# Nanobody substitutions against ribosomal protein L7/L12

The binder covered a surface of the Bacillota 50S ribosomal protein L7/L12 made of a helix running into a short loop, an adjoining strand and a further helix. Small and nonpolar side chains lay there among charged ones.

Target sequence: MKTGLEGALSMLGLARRGGRVVSGDRAVLAACKSGQAQVILLARDASENTRRRFREAAARAGVAVQEVGDKVRFGEALGQSPRAVVAVTHRGFAKAVVERLASQPAGRPGGGEESLESD

Starting nanobody: QVQLVESGGGLVQAGGSLRLSCAASGRTSSIFSMGWFRQAQGKEREFVATIIWKSGNTYYTNSVKGRFTISRDDATNTVYLQMNSLKPEDTAIYYCAASTPENFYNLVLASNYAYWGQGTQVTVSS

Modelled complex:
Amino acid sequence: MKTGLEGALSMLGLARRGGRVVSGDRAVLAACKSGQAQVILLARDASENTRRRFREAAARAGVAVQEVGDKVRFGEALGQSPRAVVAVTHRGFAKAVVERLASQPAGRPGGGEESLESD
Amino acid sequence: QVQLVESGGGLVQAGGSLRLSCAASGRTSSIFSMGWFRQAQGKEREFVATIIWKSGNTYYTNSVKGRFTISRDDATNTVYLQMNSLKPEDTAIYYCAASTPENFYNLVLASNYAYWGQGTQVTVSS
């Protein structure tokens, strides 16, 4: 099983092939408002305004947000051009995506944020 | 502010069960999610499970899926972690954590949780 960001993106690709993904600002906002969005992936290189907009929309809807990866990697996982924001619209796939992000290989040292500063 | 108090830890044989509780008090209306992290000796604190307060949606790290269940009681602002089929590898200090709308953009990272309990020890003997 792939884990971390790579595993989450692989699962996103499977969810897309199952018709359980929408991408782009308009579609994701609509999915939040309709209750279809189960998790939002938000690219770390999206603009500050985009990130704030989707954090607020997700908070209002009670939907988890995961700010991870980047626009190019989201596009590649979906077979599309770069995407700043993606929603998974199926609960099972959404749980799988988040759980892949939560899993790390055994033996990995220290937290990523603190480790980045030490170099 | 929000205060979190854990209880329910202890010593248990492998294969056994424990139920952890975490009661929230204070400005609990600001909570977006509540969950559990754990830290084994010599390891980094790791995500275990979380529940989104508004939707009731739950998320688990892969190693506990199917064995642990997170739940909440709205009336008492309490979250529970039912831990079944415990293994020696589950031995750790378990911390309750709460996020707010301002800091919820990666539910699996400890840095996204604003409030923490003091921890409760779970020890699983073989």
């Amino acid at each position: 099983m792939k884990t971390g960001l790579e595993g989450a993106l692989s699962m996103l690709g499977l969810a897309r092939r199952g018709g359980r993904v929408v991408s782009g600002d308009r579609a994701v906002l609509a999915a939040c408002k309709s209750g279809q969005a189960q998790v939002i992936l938000l690219a770390r290189d999206a603009s500050e305004n985009t990130r704030r907009r989707f954090r607020e929309a997700a908070a209002r809807a009670g939907v988890a947000v995961q700010e991870v990866g980047d626009k190019v990697r989201f596009g590649e996982a979906l077979g599309q051009s770069p995407r700043a924001v993606v929603a998974v619209t199926h609960r099972g796939f959404a749980k799988a995506v988040v759980e892949r992000l939560a899993s790390q290989p055994a033996g990995r040292p220290g937290g990523g944020e603190e480790s980045l500063e030490s170099d | 502010q929000v205060q979190l108090v854990e209880s329910g830890g202890g010593l248990v044989q492998a294969g056994g069960s424990l139920r952890l509780s975490c009661a929230a008090s204070g400005r609990t209306s600001s909570i977006f999610s509540m969950g559990w992290f754990r830290q084994a000796q010599g390891k980094e604190r790791e995500f275990v499970a979380t529940i989104i307060w508004k939707s009731g949606n739950t998320y688990y790290t892969n190693s506990v899926k199917g064995r642990f269940t997170i739940s909440r009681d709205d009336a008492t602002n309490t979250v529970y972690l039912q831990m079944n089929s415990l293994k020696p590898e589950d031995t750790a200090i378990y911390y309750c954590a709460a996020s707010t709308p301002e800091n919820f953009y990666n539910l699996v990272l400890a840095s996204n949780y604003a409030y923490w309990g003091q921890g409760t020890q779970v020890t699983v003997s073989s």

All structures and binding outcomes here were computed rather than measured. Numbering is sequential along each chain, not by an antibody scheme. Each step was compared with the parent sequence, meaning the best design up to then.

## Step 1: F32→Y and T58→S

Binder F32 (CDR1) rested on target G62, and T58 (CDR2) hydrogen-bonded to target K95 through backbone and side chain. With both substitutions in, predicted affinity held, and the parent stayed.

Y32 lay against target A59 and bonded to the V63 backbone, while S58 kept only the backbone bond. A gain may have offset a loss.

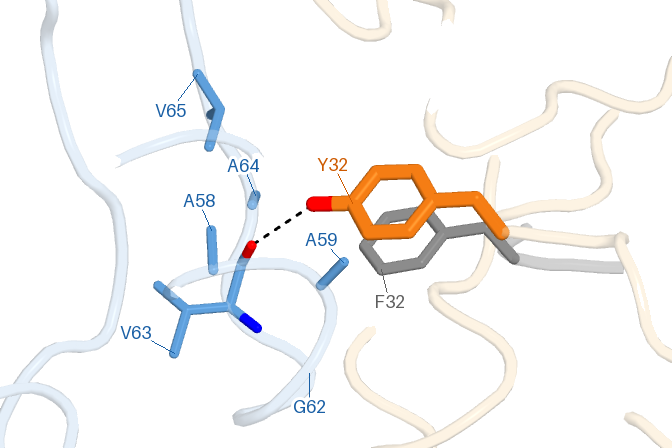
F32→Y near target A59, G62 and V63, with the old side chain gray, the new one orange and target residues blue. Only one of the repeated predictions is pictured each time, with dashes for its possible hydrogen bonds; the text follows the consensus of the predictions, so the two can differ.

## Step 2: S55→G and Y105→E

Binder S55 (CDR2) hydrogen-bonded to the target G62 backbone. Y105 (CDR3) leaned on target R55 and E67, pairing backbones with E67. In silico, the substitutions lowered affinity and were dropped.

G55 made no lasting contact. E105 kept the backbone pairing but left target R55 and put negative charge beside E67, which probably caused repulsion.

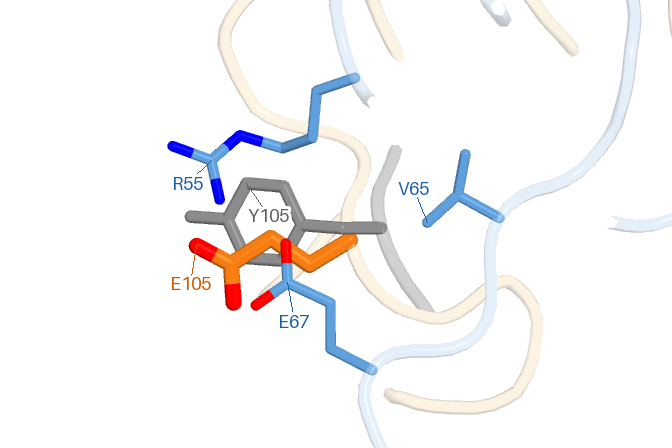
Y105→E with target R55, V65 and E67.

## Step 3: Y105→Q and L107→F

Binder Y105 lay along target R55 and E67, and L107 (CDR3) touched target A64 and bonded through its backbone to Q66. This variant's predicted hold was far weaker, and it was discarded.

The complex could not be modelled reliably. Losing a ring at 105 or crowding 107 could have been responsible.

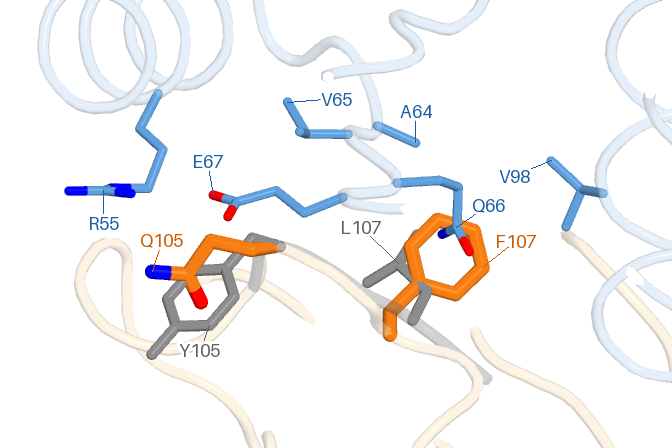
Y105→Q and L107→F with target R55, A64, Q66 and E67.

## Step 4: F32→Y and V108→P

Binder F32 touched target G62, and V108 (CDR3) touched target A102. The pair seemed to diminish modelled affinity and was not kept.

Y32 repeated its step 1 contacts and P108 still met target A102, but binder Y105 stopped leaning on target E67. Since Y32 had been tolerated earlier, suspicion fell on proline, which constrains the backbone.

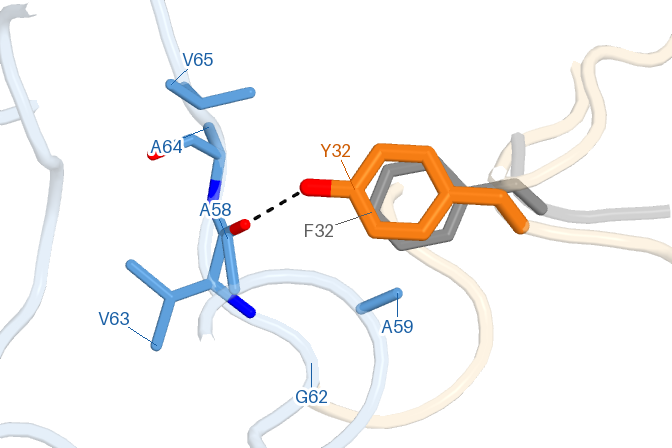
F32→Y with target A59, G62 and V63.

## Step 5: N57→S and F104→W

Binder N57 (CDR2) hydrogen-bonded to target R91, and F104 (CDR3) nestled among target R55, A58, A59 and V65. Swapped into the parent, the substitutions impaired predicted binding and were dropped.

S57 lost touch with the target, and W104 retained only target V65. Serine was perhaps too short and tryptophan too bulky.

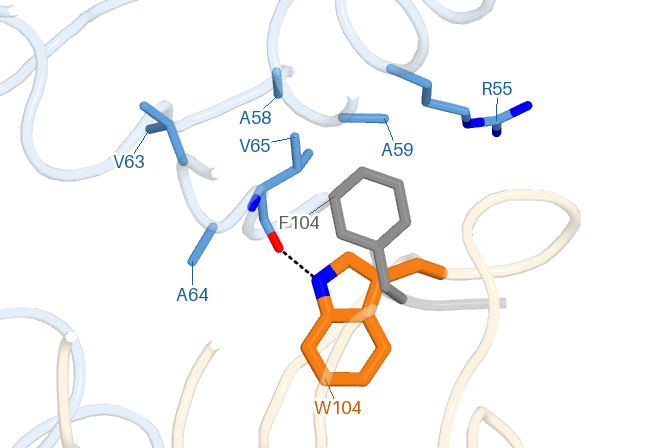
F104→W with target R55, A58, A59 and V65.

## Step 6: S55→V and L107→N

Binder S55 bonded to the target G62 backbone, while L107 met target A64 and Q66. Once both were replaced, predicted affinity fell sharply, so the parent stayed.

No dependable placement emerged. Valine lacks serine's hydroxyl and asparagine puts a polar group where leucine offered a nonpolar one, so either might have mattered.

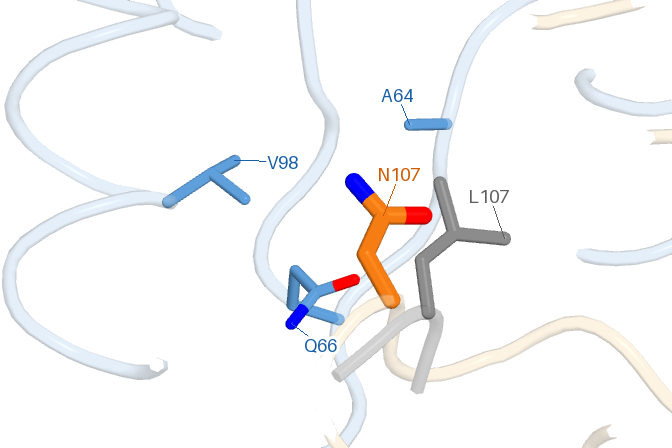
L107→N laid onto the parent's pose, with target A64, Q66 and V98.

## Step 7: F32→L and G56→R

Binder F32 rested on target G62, and G56 (CDR2) had no regular contact. In silico, the substitutions raised affinity, and the variant became the parent sequence.

L32 settled against target A59, and R56 only grazed target R91. Binder N57 gained a bond to target Q38 and lay against R91, while F104 traded target V65 for G62. Binder Y59 left target A64, and Y105 lost its backbone pairing. These mixed changes did not clearly explain the gain.

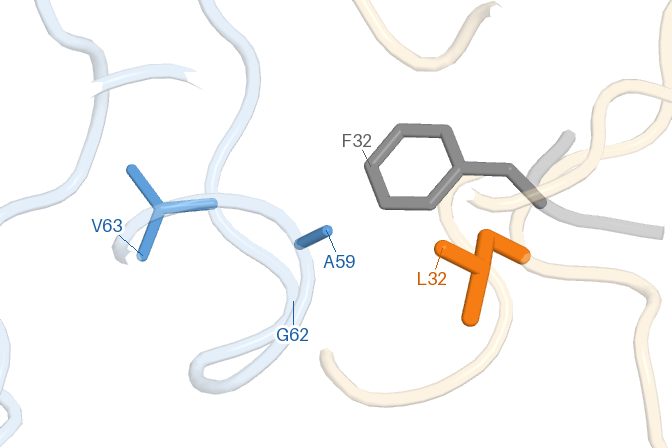
F32→L with target A59, G62 and V63.

## Step 8: N57→M and Y105→F

Binder N57 bonded to target Q38 and R91, and Y105 touched target R55, V65 and E67. The variant's predicted hold was stronger, and both substitutions were carried forward.

M57 gave up the hydrogen bonds but lay along target R91, whose aliphatic stem plausibly suited methionine. F105 stayed on target R55 and restored the backbone pairing with E67, suggesting the hydroxyl was dispensable. Binder Y59 also reached target E99, and N106 bonded to target Q66.

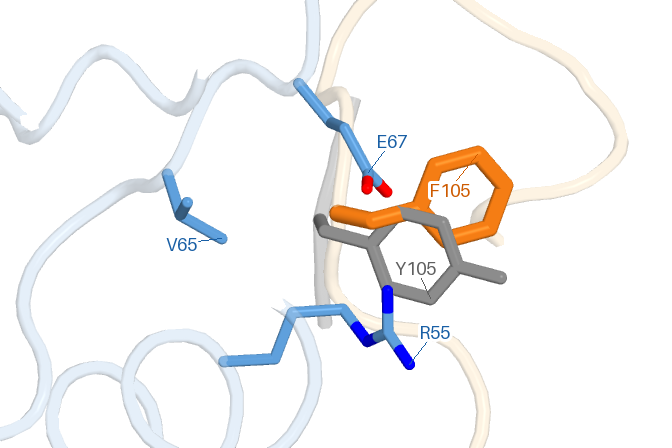
Y105→F with target R55, V65 and E67.

## Step 9: S55→T and F104→L

Binder S55 now only brushed target R91, while F104 covered target A59, V63, A64 and V65. The pair seemed to diminish modelled affinity greatly and was discarded.

T55 skimmed target G62 and R91, and L104 made no stable contact. Binder N106 switched from target Q66 to the E67 backbone. Leucine probably could not span the nonpolar patch as the ring had.

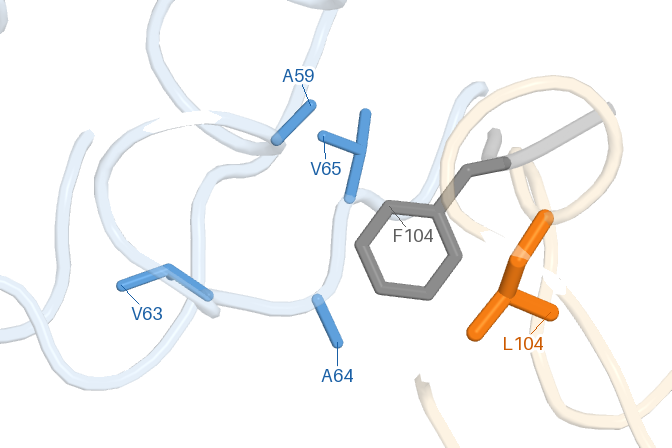
F104→L with target A59, V63, A64 and V65.

## Step 10: Y59→R and F104→S

Binder Y59 (CDR2) lay across target K95, V98 and E99, and F104 covered target A59 and V63 through V65. Placed in the parent, the substitutions severely impaired predicted binding and were dropped.

The model found no trustworthy arrangement. Both aromatic contacts had been removed at once, and arginine may also have clashed in charge with target K95.

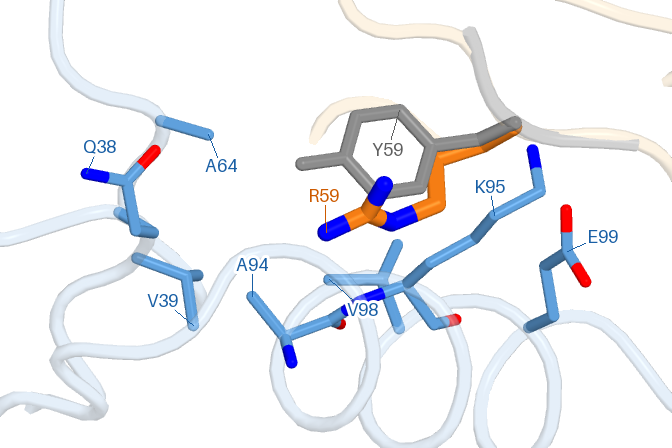
Y59→R laid onto the parent's pose, with target K95, V98 and E99.

## Step 11: F105→N and N106→T

Binder F105 leaned on target R55 and paired backbones with E67. N106 (CDR3) bonded to target Q66 and the V65 backbone. With these replaced, predicted affinity fell, and the parent stayed.

N105 kept the pairing but lost target R55. T106 touched target Q66 and bonded to the E67 backbone, while binder L107 exchanged target A64 and Q66 for the V65 backbone. The missing ring or the rearranged bonds may have been costly.

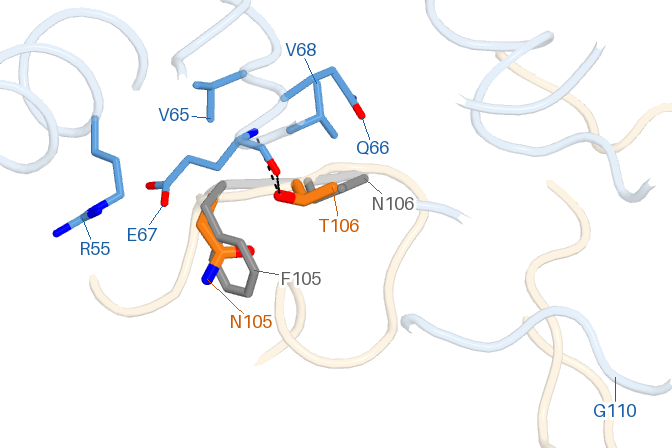
F105→N and N106→T with target R55, V65, Q66 and E67.

## Step 12: M57→V and Y59→W

Binder M57 lay along target R91, and Y59 across target K95, V98 and E99. In silico, the substitutions lowered affinity steeply and were not kept.

The binder's position was too uncertain to read contacts. Valine may have lacked reach, or tryptophan may have been too large against the helix.

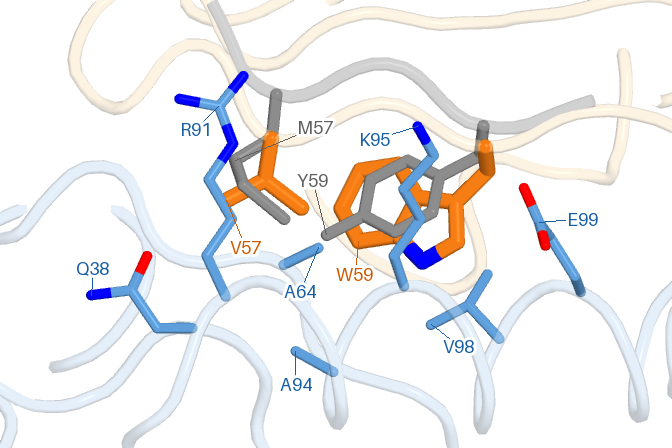
M57→V and Y59→W with target R91, K95, V98 and E99.

## Step 13: L32→S and Y59→F

Binder L32 touched target A59, and Y59 touched target K95, V98 and E99. This variant's predicted hold was weaker, so it was set aside.

F59 preserved the tyrosine's contacts, but S32 lost the target, and binder F105 and N106 lost their bonds to target E67 and Q66. The missing nonpolar bulk at 32 was the likelier cause, though it was not isolated.

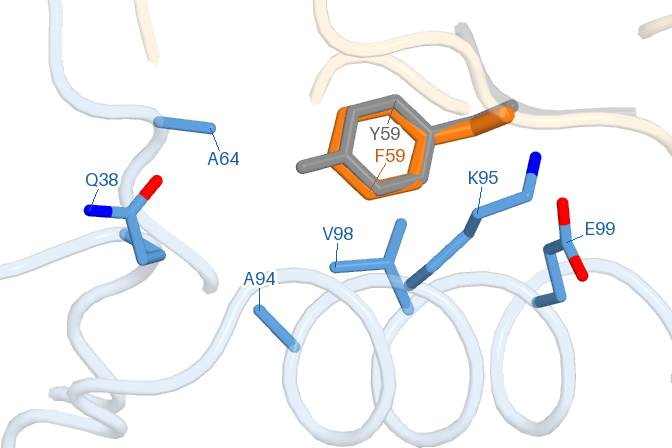
Y59→F with target K95, V98 and E99.

## Step 14: L32→G and F104→V

Binder L32 and F104 both met target A59, with F104 extending over target V63 through V65. The pair seemed to diminish modelled affinity drastically and was discarded.

G32 had no lasting contact, and V104 touched only target A64 while pairing backbones with V65. Shrinking both residues probably left the nonpolar patch poorly covered.

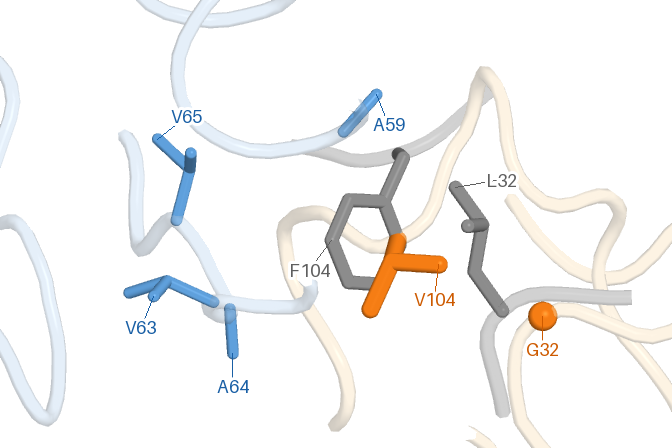
L32→G and F104→V with target A59, V63, A64 and V65.

## Step 15: I52→F and S55→N

Binder I52 (CDR2) touched target A64, and S55 brushed target R91. Swapped into the parent, the substitutions boosted predicted binding and were carried forward.

The binder shifted. F52 covered target V63 and A64, and the N55 backbone bonded to target R91. Binder M57 reached target K95, framework N62 reached target S103, and L32 moved from target A59 to G62. Binder F104 and L107 left target A64, so the new ring may have taken over covering it.

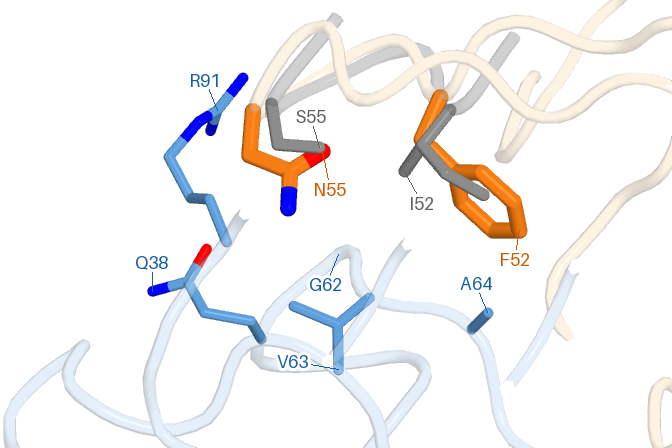
I52→F and S55→N with target V63, A64 and R91.

## Step 16: L107→V and V108→S

Binder L107 touched target Q66 and V98, with a backbone bond to Q66, and V108 touched target A102. With both substituted, predicted affinity held, and the parent stayed.

The smaller residues kept those contacts, which likely explained the tolerance, although binder N106 lost its bond to target Q66.

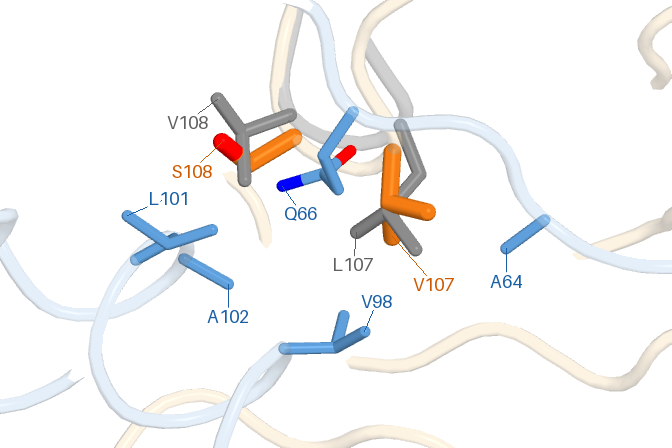
L107→V and V108→S with target Q66, V98 and A102.

## The final design and what the predictions favored

The best design came from step 15 and carried F32→L, I52→F, S55→N, G56→R, N57→M and Y105→F. It was predicted to bind far better than the start, with a confidently modelled interface.

Final nanobody: QVQLVESGGGLVQAGGSLRLSCAASGRTSSILSMGWFRQAQGKEREFVATIFWKNRMTYYTNSVKGRFTISRDDATNTVYLQMNSLKPEDTAIYYCAASTPENFFNLVLASNYAYWGQGTQVTVSS

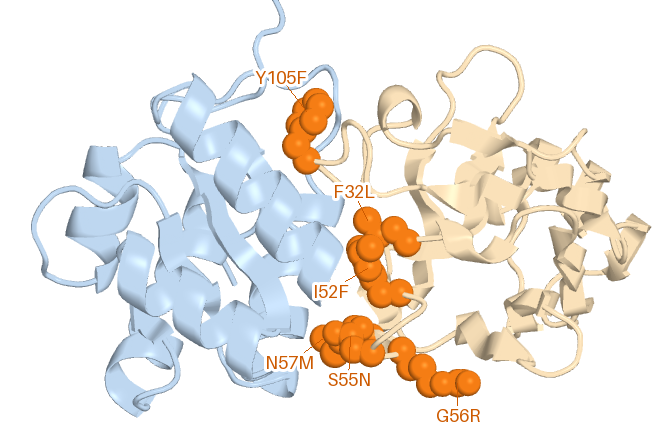
The final complex, with the target pale blue, the binder pale orange and side chains differing from the start as orange spheres.

Substitutions came in pairs, so preferences at single positions remained inferences. The predictions favored nonpolar cover for target G62 through A64, supplied by binder L32 and F52. Along the target strand, they favored a ring at binder 105 beside target R55, backbone pairing with E67, and bonds from binder N106 and L107 to Q66. Every variant replacing binder F104 fared worse, although it was not among the final pose's main contacts.

Along the target helix, they favored long, flexible binder M57 against target R91 and K95, and Y59 across target K95, V98 and E99. Binder N55 bonded to target R91, and framework K65 formed a salt bridge with target E99. Modest trimming at binder 107 and 108 was tolerated.

The substitutions to avoid were those seen in variants with weaker predicted binding: serine or glycine at binder 32, serine or valine at 57, arginine or tryptophan at 59, nonaromatic polar or acidic residues at 105, phenylalanine or asparagine at 107, and proline at 108.